The target is a predicted lipoprotein of the COG4315 family from Cytophagales, or possibly one domain of it: MGKTLYGFKNDKFNKNNYTNQNAAHDAVWPIYETDQIVVPSTLDKNNFGSITLFGKKQLTYKGWPLYYFDQDGNTRGANKGISFPRAGVWPVVNKDIAAAPQ

The starting binder is this nanobody: QVQLQESGGGLVQAGGSLRLSCAASGRTSSINAMGWFRQAPGKEREFVAAIMFVLGSTKYVDSVKGRFTISRDNSKNTVYLEMNSLKPEDTAVYYCGAARNFYIGRVTAGDFDYWGQGTQVTVSS

Modelled complex:
């Protein structure tokens, strides 16, 4: 079990609408960068993608740009982001999530 | 800002093999995937194969599975298409494409931002 991955409700298919290069802002929900050596083993490998964003590469799943939540820290299974700032804003990405909207 | 150059096309008899290369240059650090499409006279451009850089995941059109293999040079600037057991139906201009944003689950020509000029593959019966 790895760190919890989140999507952002306002994102679109392969489009990050959250990250804006303000360090404090971006640090709350860091992107899952594709240079990570850990592959999310609980997700279907046939549904990954990647996007380029401000000189970095972010992994996507069914079109959802993937993020961590800073307050989860490095704790496996922590999912504090499901309610911050409120439920539904940052859904957990699981294998069966519906594809991101176009 | 990204230039793609295909090579390796030619004339080959049915059952033969060819290896296509696509060398990328320019601002290649933004590329997340590369792939091959082909277009026969009078037909629409058709997806052949793609490789996603971050996981090395590959996808093929059904008609080439088991015969064609896409791979990437460790330099990260060149992809190859090994074409074996070639058939006359494989005759087409083969185009290399590169994508900044990519999804392995559904590959279309519209996902690719940069294109090469194409290389002709002709398979004689």
């Amino acid at each position: 079990m790895g760190k919890t991955l989140y999507g952002f409700k306002n994102d679109k298919f392969n489009k990050n609408n959250y990250t804006n290069q303000n360090a404090a802002h971006d640090a709350v929900w860091p992107i899952y960068e594709t240079d990570q050596i850990v592959v999310p083993s609980t997700l279907d490998k046939n549904n990954f993608g990647s996007i380029t964003l401000f000189g970095k590469k972010q992994l996507t799943y069914k079109g959802w740009p993937l993020y961590y939540f800073d307050q989860d820290g490095n704790t496996r299974g922590a999912n504090k982001g499901i309610s911050f700032p409120r439920a539904g804003v940052w859904p957990v990405v699981n294998k069966d999530i519906a594809a991101a909207p176009q | 800002q990204v230039q793609l150059q295909e090579s390796g096309g030619g004339l080959v008899q049915a059952g033969g093999s060819l290896r296509l290369s696509c060398a990328a240059s320019g601002r290649t650090s933004s590329i997340n995937a590369m792939g091959w499409f082909r277009q026969a006279p009078g037909k629409e451009r058709e997806f052949v194969a793609a490789i996603m850089f971050v996981l090395g995941s590959t996808k093929y059109v059904d008609s080439v599975k088991g015969r064609f293999t896409i791979s990437r040079d460790n330099s990260k600037n060149t992809v190859y298409l090994e074409m074996n057991s070639l058939k006359p139906e494989d005759t087409a201009v083969y185009y290399c494409g590169a994508a900044r944003n990519f999804y392995i689950g559904r590959v279309t020509a519209g996902d690719f931002d940069y294109w090469g000029q194409g290389t002709q593959v002709t398979v004689s019966s």

The site centers on a target strand running from F48 to T52, with K57 and L59 in strand nearby and F13, N14, T34, V39 and K45 to N47 in the surrounding loops. The nanobody's CDR3 pairs with that strand through backbone hydrogen bonds, CDR1 meets target S50, T52 and K57, and CDR2 rests against target T34, V39, F48 and G49.

All the structures and effects here come from a model's assessment of the interface, so they are computed rather than measured. Each variant is compared with the parent sequence, meaning the best design so far. Numbering runs sequentially along each chain, with no antibody scheme, and residues belong to the binder unless assigned to the target.

We begin with N32Y in CDR1. N32 hydrogen bonds to target S50 and T52 and packs against target S50 and K57. What this variant does to predicted binding is reduce it sharply, and the model cannot place the binder with confidence. A small amide suits two neighboring hydroxyls, and a tyrosine ring is probably too large to take its place.

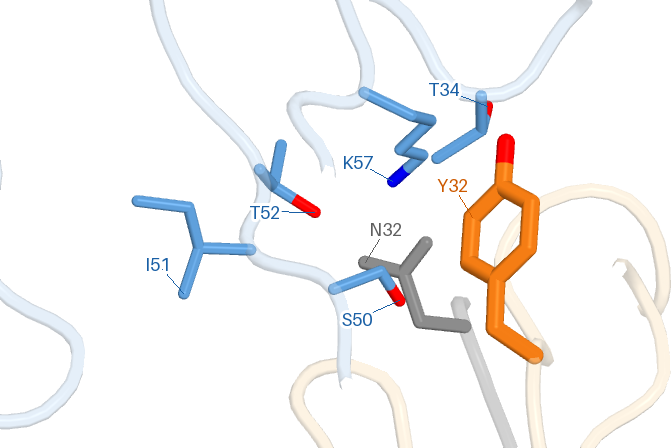
N32Y near target S50, T52 and K57, with the old side chain in gray, the new one in orange and target residues in blue. These views use one predicted model apiece and draw its polar contacts as dashes; only those that persist from model to model count as bonds in the text.

Next door, I31L replaces a residue whose backbone hydrogen bonds to target K57. Should this change be made, recognition of the target is expected to continue essentially unaltered. Leucine keeps the bond, which makes sense for a main-chain contact and a side chain of the same size. The parent sequence keeps I31.

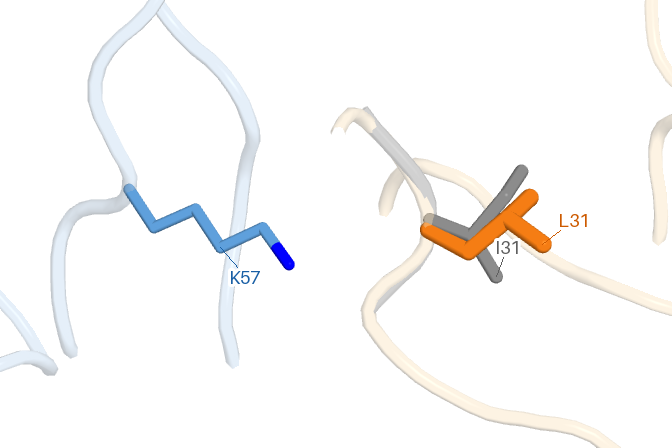
I31L beside target K57.

Y103W enlarges a CDR3 aromatic that packs against target F13, N47, F48 and K62 and hydrogen bonds to target N47. Against the target, it makes for a much worse predicted binder, with no reliable pose. Tryptophan is wider than tyrosine and lacks its hydroxyl, so it may fit neither the space nor the polar partner.

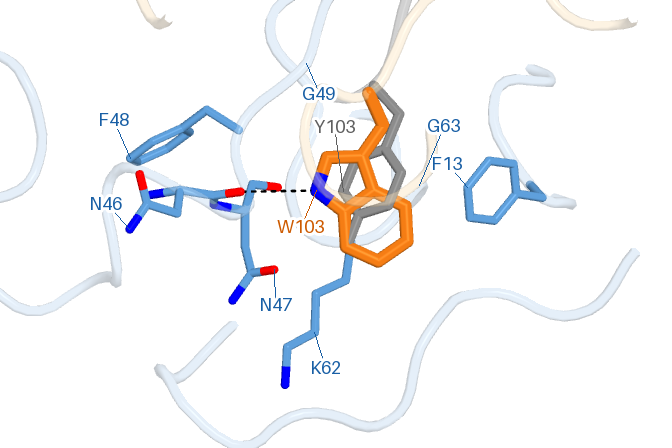
Y103W among target F13, N47, F48 and K62.

F102S removes the neighboring ring. F102 uses its backbone to hydrogen bond to target N14 and to the main chain of target S50. The computed effect is a large loss of binding, and the complex becomes uncertain. Serine could in principle make the same bonds, so the contacts don't explain this. Perhaps the ring holds CDR3 in the shape that pairing requires.

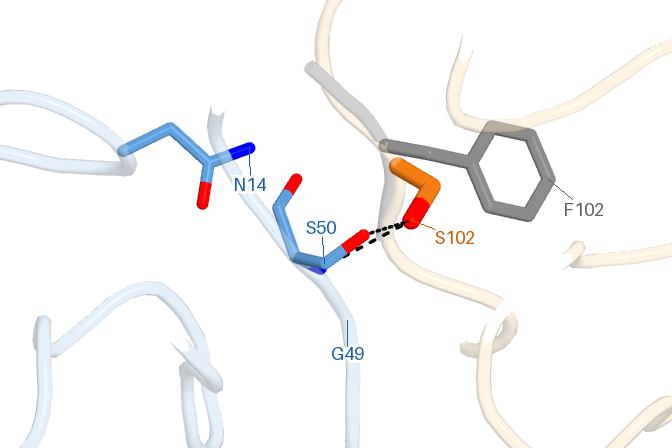
F102S with target N14, G49 and S50.

V54P and N101D come together. V54, in CDR2, packs against target T34, while N101 packs against target I51 and hydrogen bonds to the backbone of target T52. Should both be made, predicted recognition deteriorates badly, leaving no trustworthy pose. Proline constrains the backbone, and aspartate gives up the amide's ability to donate a hydrogen bond. Either could be responsible.

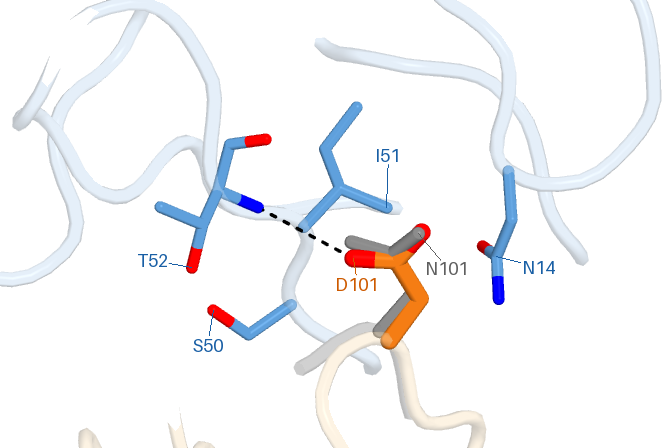
N101D near target N14, S50, I51 and T52.

R106G strips the side chain from a CDR3 residue that only grazes target F13 and Q102. It makes for a far weaker binder in the prediction, and the model settles on no convincing arrangement. Such light contacts hardly account for that. Arginine may support the loop internally, or glycine may leave it too flexible.

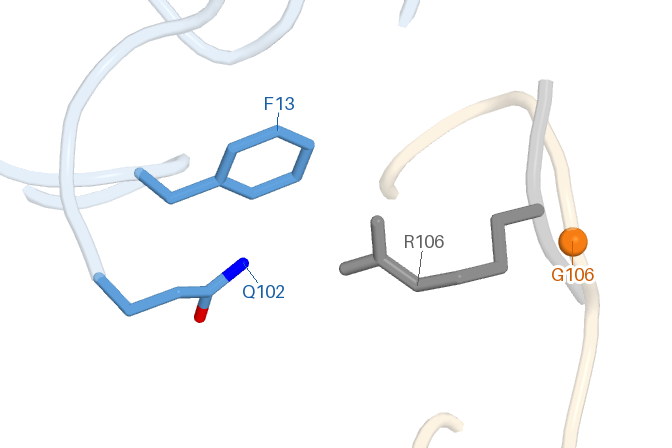
R106G, laid onto the earlier design's pose, with target F13 and Q102.

The next variant combines L55F, G56D and F102Y. L55 packs against target V39 and F48, G56 has no lasting contact, and F102 makes its backbone bonds to target N14 and S50. Together, the changes reduce predicted binding. F55 still meets target F48 but loses V39, D56 finds no steady partner, and Y102 keeps the bond to target S50 but not the one to N14. Either lost contact could contribute, as could replacing a flexible glycine.

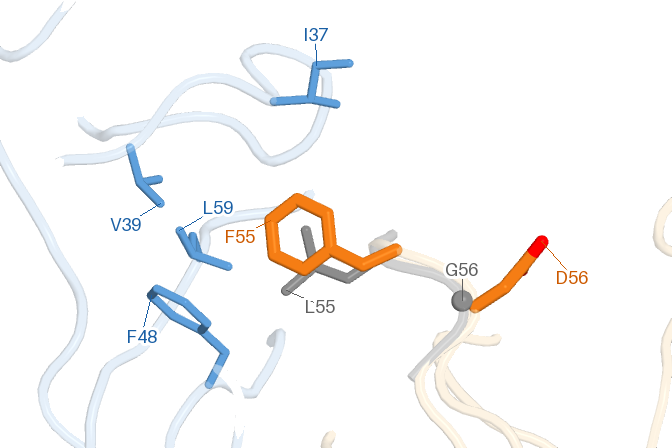
L55F and G56D near target V39, F48 and L59.

S30Y is paired with M52V. The backbone of S30 hydrogen bonds to target T52, and M52 lies against target F48 and G49. With these changes, recognition is expected to fall steeply, and no dependable pose emerges. Short, branched valine may not reach the flat patch that a target glycine offers methionine, though the added bulk at position 30 could also be to blame.

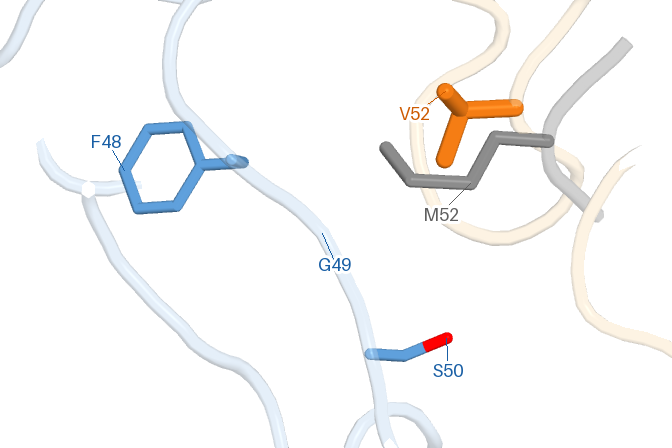
M52V with target F48, G49 and S50.

V54A trims the side chain that packs against target T34. It makes for a better predicted binder and becomes the parent sequence. Alanine still touches target T34, while L55 now also reaches target L59 and I104 packs against target F48. The smaller residue seems to let the binder settle closer, so that other hydrophobic side chains gain contact.

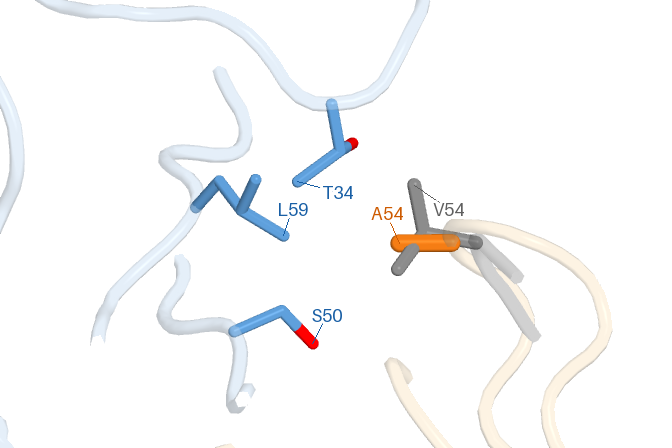
V54A near target T34, S50 and L59.

S30L and D111S follow. S30 makes its backbone bond to target T52, and D111, in CDR3, has no consistent contact. What the pair does to modelled binding is improve it, and both changes are carried forward. L30 only brushes target T52, and S111 makes no steady contact either, so the interface offers little explanation. A shift in loop shape or the removal of a negative charge might be involved.

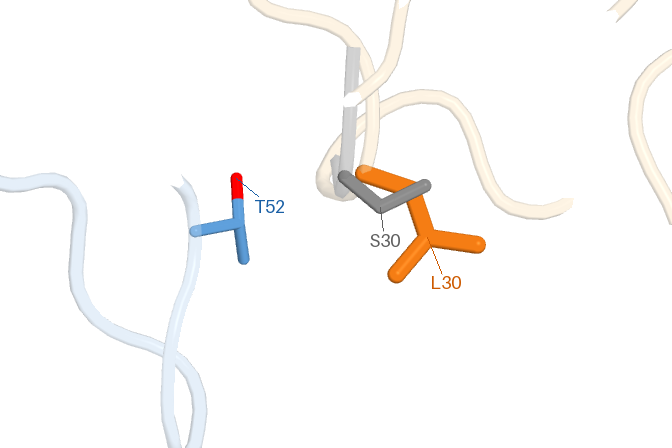
S30L beside target T52.

A54L, R100E and N101T are tried together. A54 packs against target T34, R100 lightly touches target S50, I51 and T52, and N101 has its packing on target I51 and its bond to the T52 backbone. Should all three be made, computed recognition deteriorates severely. L54 spreads onto target S50 and L59 as well as T34, E100 skims target S50 and T52, and T101 trades its contacts for packing on target N14. Crowding at 54 and the lost bond at 101 are both plausible causes.

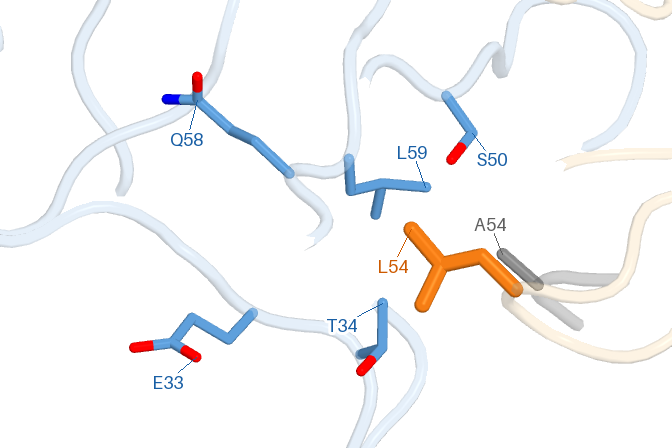
A54L near target T34, S50 and L59.

R100Y, Y103S and I104L all fall in CDR3. R100 sits at the edge of target S50 to T52, Y103 is nestled among target F13, N47, F48 and K62, and I104 packs against target N46 and F48 while pairing with the F48 backbone. The combination makes for a worse predicted binder. Y100 remains peripheral, S103 retains only target F13, and L104 keeps target N46 and the backbone bond but loses its packing on F48. Elsewhere, L30 gains packing on target T52 and R106 on target F13, apparently too little to offset the thinner cover around target N47 and F48.

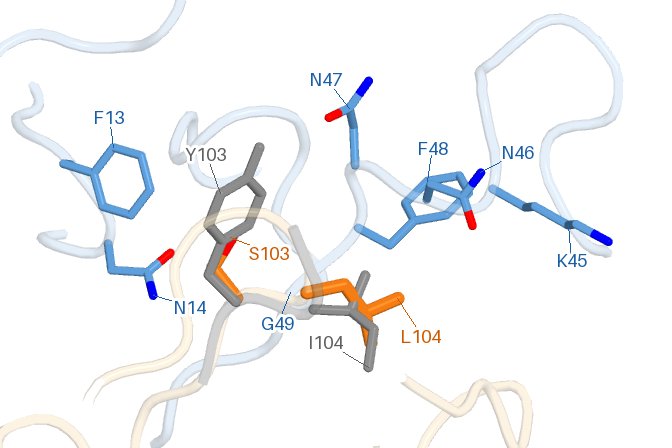
Y103S and I104L with target F13, N46, N47 and F48.

I31M returns to the residue that holds target K57 through its backbone. What it does to predicted binding is essentially nothing, and the parent sequence stands. Methionine preserves the bond and, like leucine, appears to be an acceptable aliphatic stand-in.

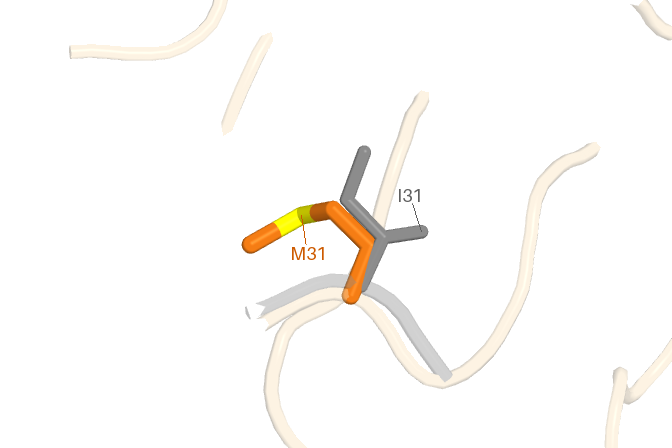
I31M, with no target residue close enough to be drawn.

S29D, N32E and L55Y span two loops. S29 just touches target T52 and K57, N32 bonds to target S50 and T52, and L55 packs against target V39, F48 and L59. With all three changed, recognition is predicted to deteriorate greatly, and the binder's position is unresolved. A nearby target lysine might seem to invite acidic residues, but glutamate is longer than asparagine and cannot donate hydrogen bonds. Tyrosine may also sit poorly in leucine's hydrophobic patch, and the effects can't be separated.

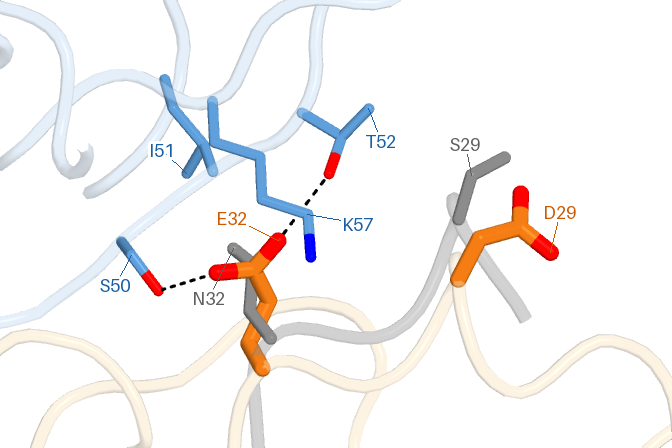
N32E and S29D near target S50, T52 and K57.

I31F puts a ring on the residue whose main chain bonds to target K57. It makes for a much worse binder in the model. The bond survives, so the contacts leave the drop unexplained. Since leucine and methionine are tolerated, a rigid aromatic may disturb how CDR1 packs within the nanobody.

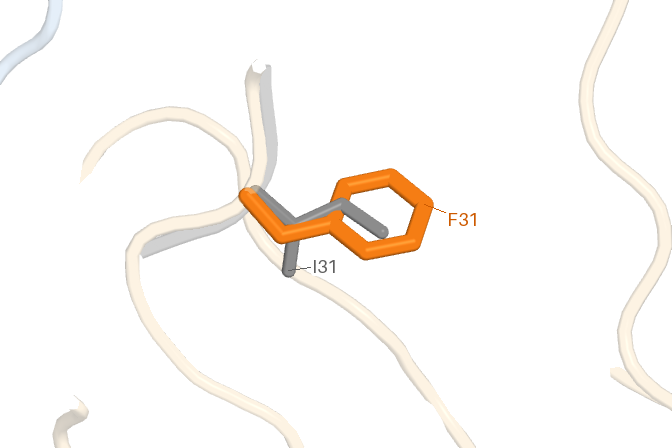
I31F, with no target residue near enough to show.

R100D reverses the charge of a residue in glancing contact with target S50, I51 and T52. Predicted binding stays about the same, so R100 remains. D100 only grazes target S50. The positive charge seems dispensable in this parent sequence, which suggests that R100E was not the main problem in the earlier triple change.

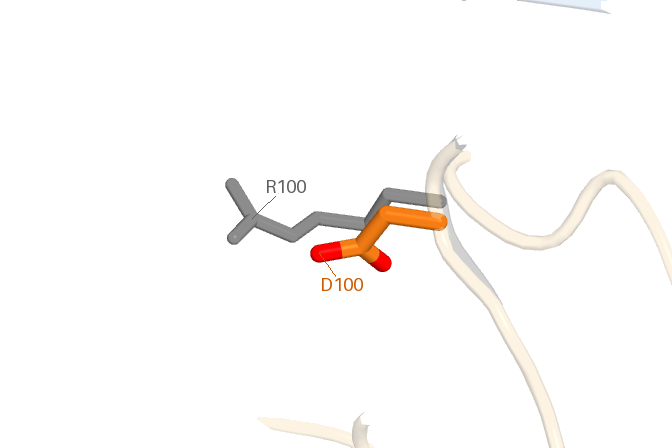
R100D, with no target residue within drawing range.

I31M now appears with S57L and A109V. I31 has its backbone bond to target K57, S57 in CDR2 just reaches target K45, and A109 in CDR3 has no stable contact. Should these changes be made, recognition is expected to improve, and all three enter the parent sequence. L57 packs against target K45 and F48, M31 keeps its bond, and V109 still lacks a steady partner. L30 and R100 also pack against target T52, and R100 hydrogen bonds to its backbone. Leucine suits an aromatic ring and the hydrocarbon stem of a lysine, and I31M alone was neutral, so S57L is a likely contributor, though it is never tested by itself.

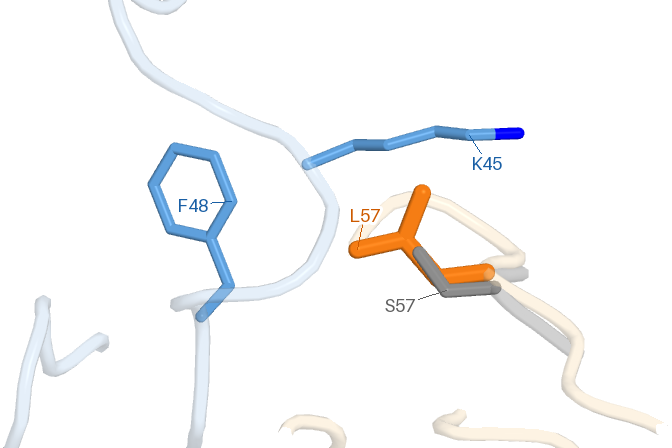
S57L with target K45 and F48.

N32S and Y103A shorten two side chains. N32 bonds to target S50 and T52 and packs against target S50, I51 and K57, while Y103 packs against target F13, N47 and F48 and bonds to N47. The pair makes for a far worse predicted binder. S32 keeps only the bond to target S50, and A103 only the packing on target F13. L30 and R100 lose their packing on target T52, and R100 now bonds to it through its own backbone instead of its side chain, while R106 gains contact with target F13. Both replacements are probably too short to span their former partners.

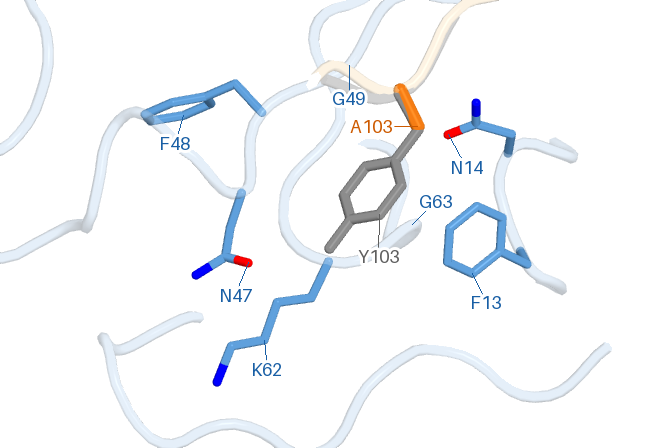
Y103A among target F13, N47 and F48.

S29E is combined with N101Y. S29 makes a backbone bond to target K57, and N101 packs against target I51 and bonds to the T52 backbone. What this variant does to computed binding is reduce it. E29 keeps its bond and Y101 still packs against target I51, but positions 30, 100 and 101 all lose their hydrogen bonds to target T52, and L30 loses its packing there too. The larger ring may pry this end of the interface open, although S29E could share the blame.

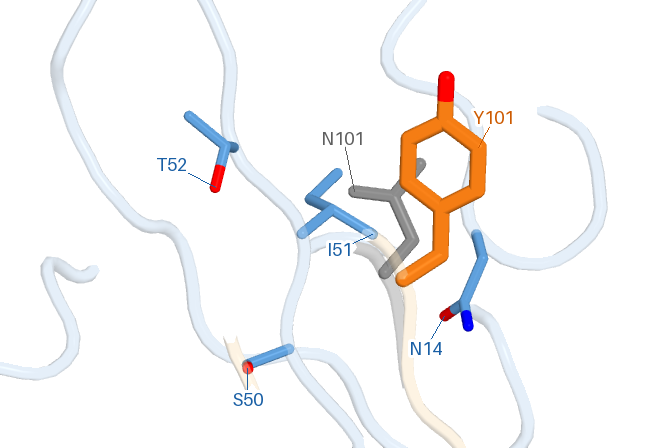
N101Y near target N14, S50, I51 and T52.

The best design overall carries S30L, I31M, V54A, S57L, A109V and D111S. It is predicted to bind far better than the starting nanobody, with a confidently modelled interface: QVQLQESGGGLVQAGGSLRLSCAASGRTSLMNAMGWFRQAPGKEREFVAAIMFALGLTKYVDSVKGRFTISRDNSKNTVYLEMNSLKPEDTAVYYCGAARNFYIGRVTVGSFDYWGQGTQVTVSS

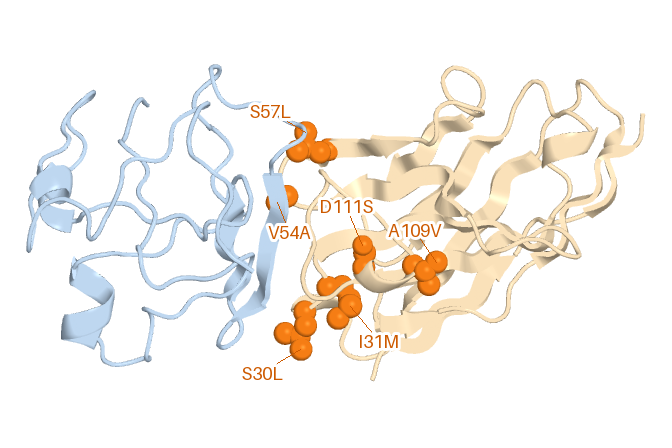
The whole final complex, with the target in pale blue, the binder in pale orange and the side chains that differ from the start as orange spheres.

For this target, the predictions favor a CDR3 whose backbone pairs with the exposed strand and the loop leading into it: F102 with target S50, I104 with target F48 and G105 with target N46. Tyrosine at 103 supplies both packing and a bond to target N47, and variants with larger or smaller residues there all fare worse. Around target S50 to T52, the preference is for compact amides at 32 and 101, although the evidence for 101 comes only from combined changes. CDR1 holds target K57 through the backbone at 29 and 31, with an aliphatic side chain favored at 31.

On the hydrophobic side, the best predicted arrangement surrounds target F48 with M52, L55, L57 and I104, and keeps position 54 small against target T34. Position 100 appears more forgiving, and the value of L30, V109 and S111 individually is unsettled. The predictions argue against aromatics at 31 or 32, tryptophan at 103, and cutting F102 to serine or R106 to glycine, since even side chains that scarcely meet the target may be holding the loops in shape.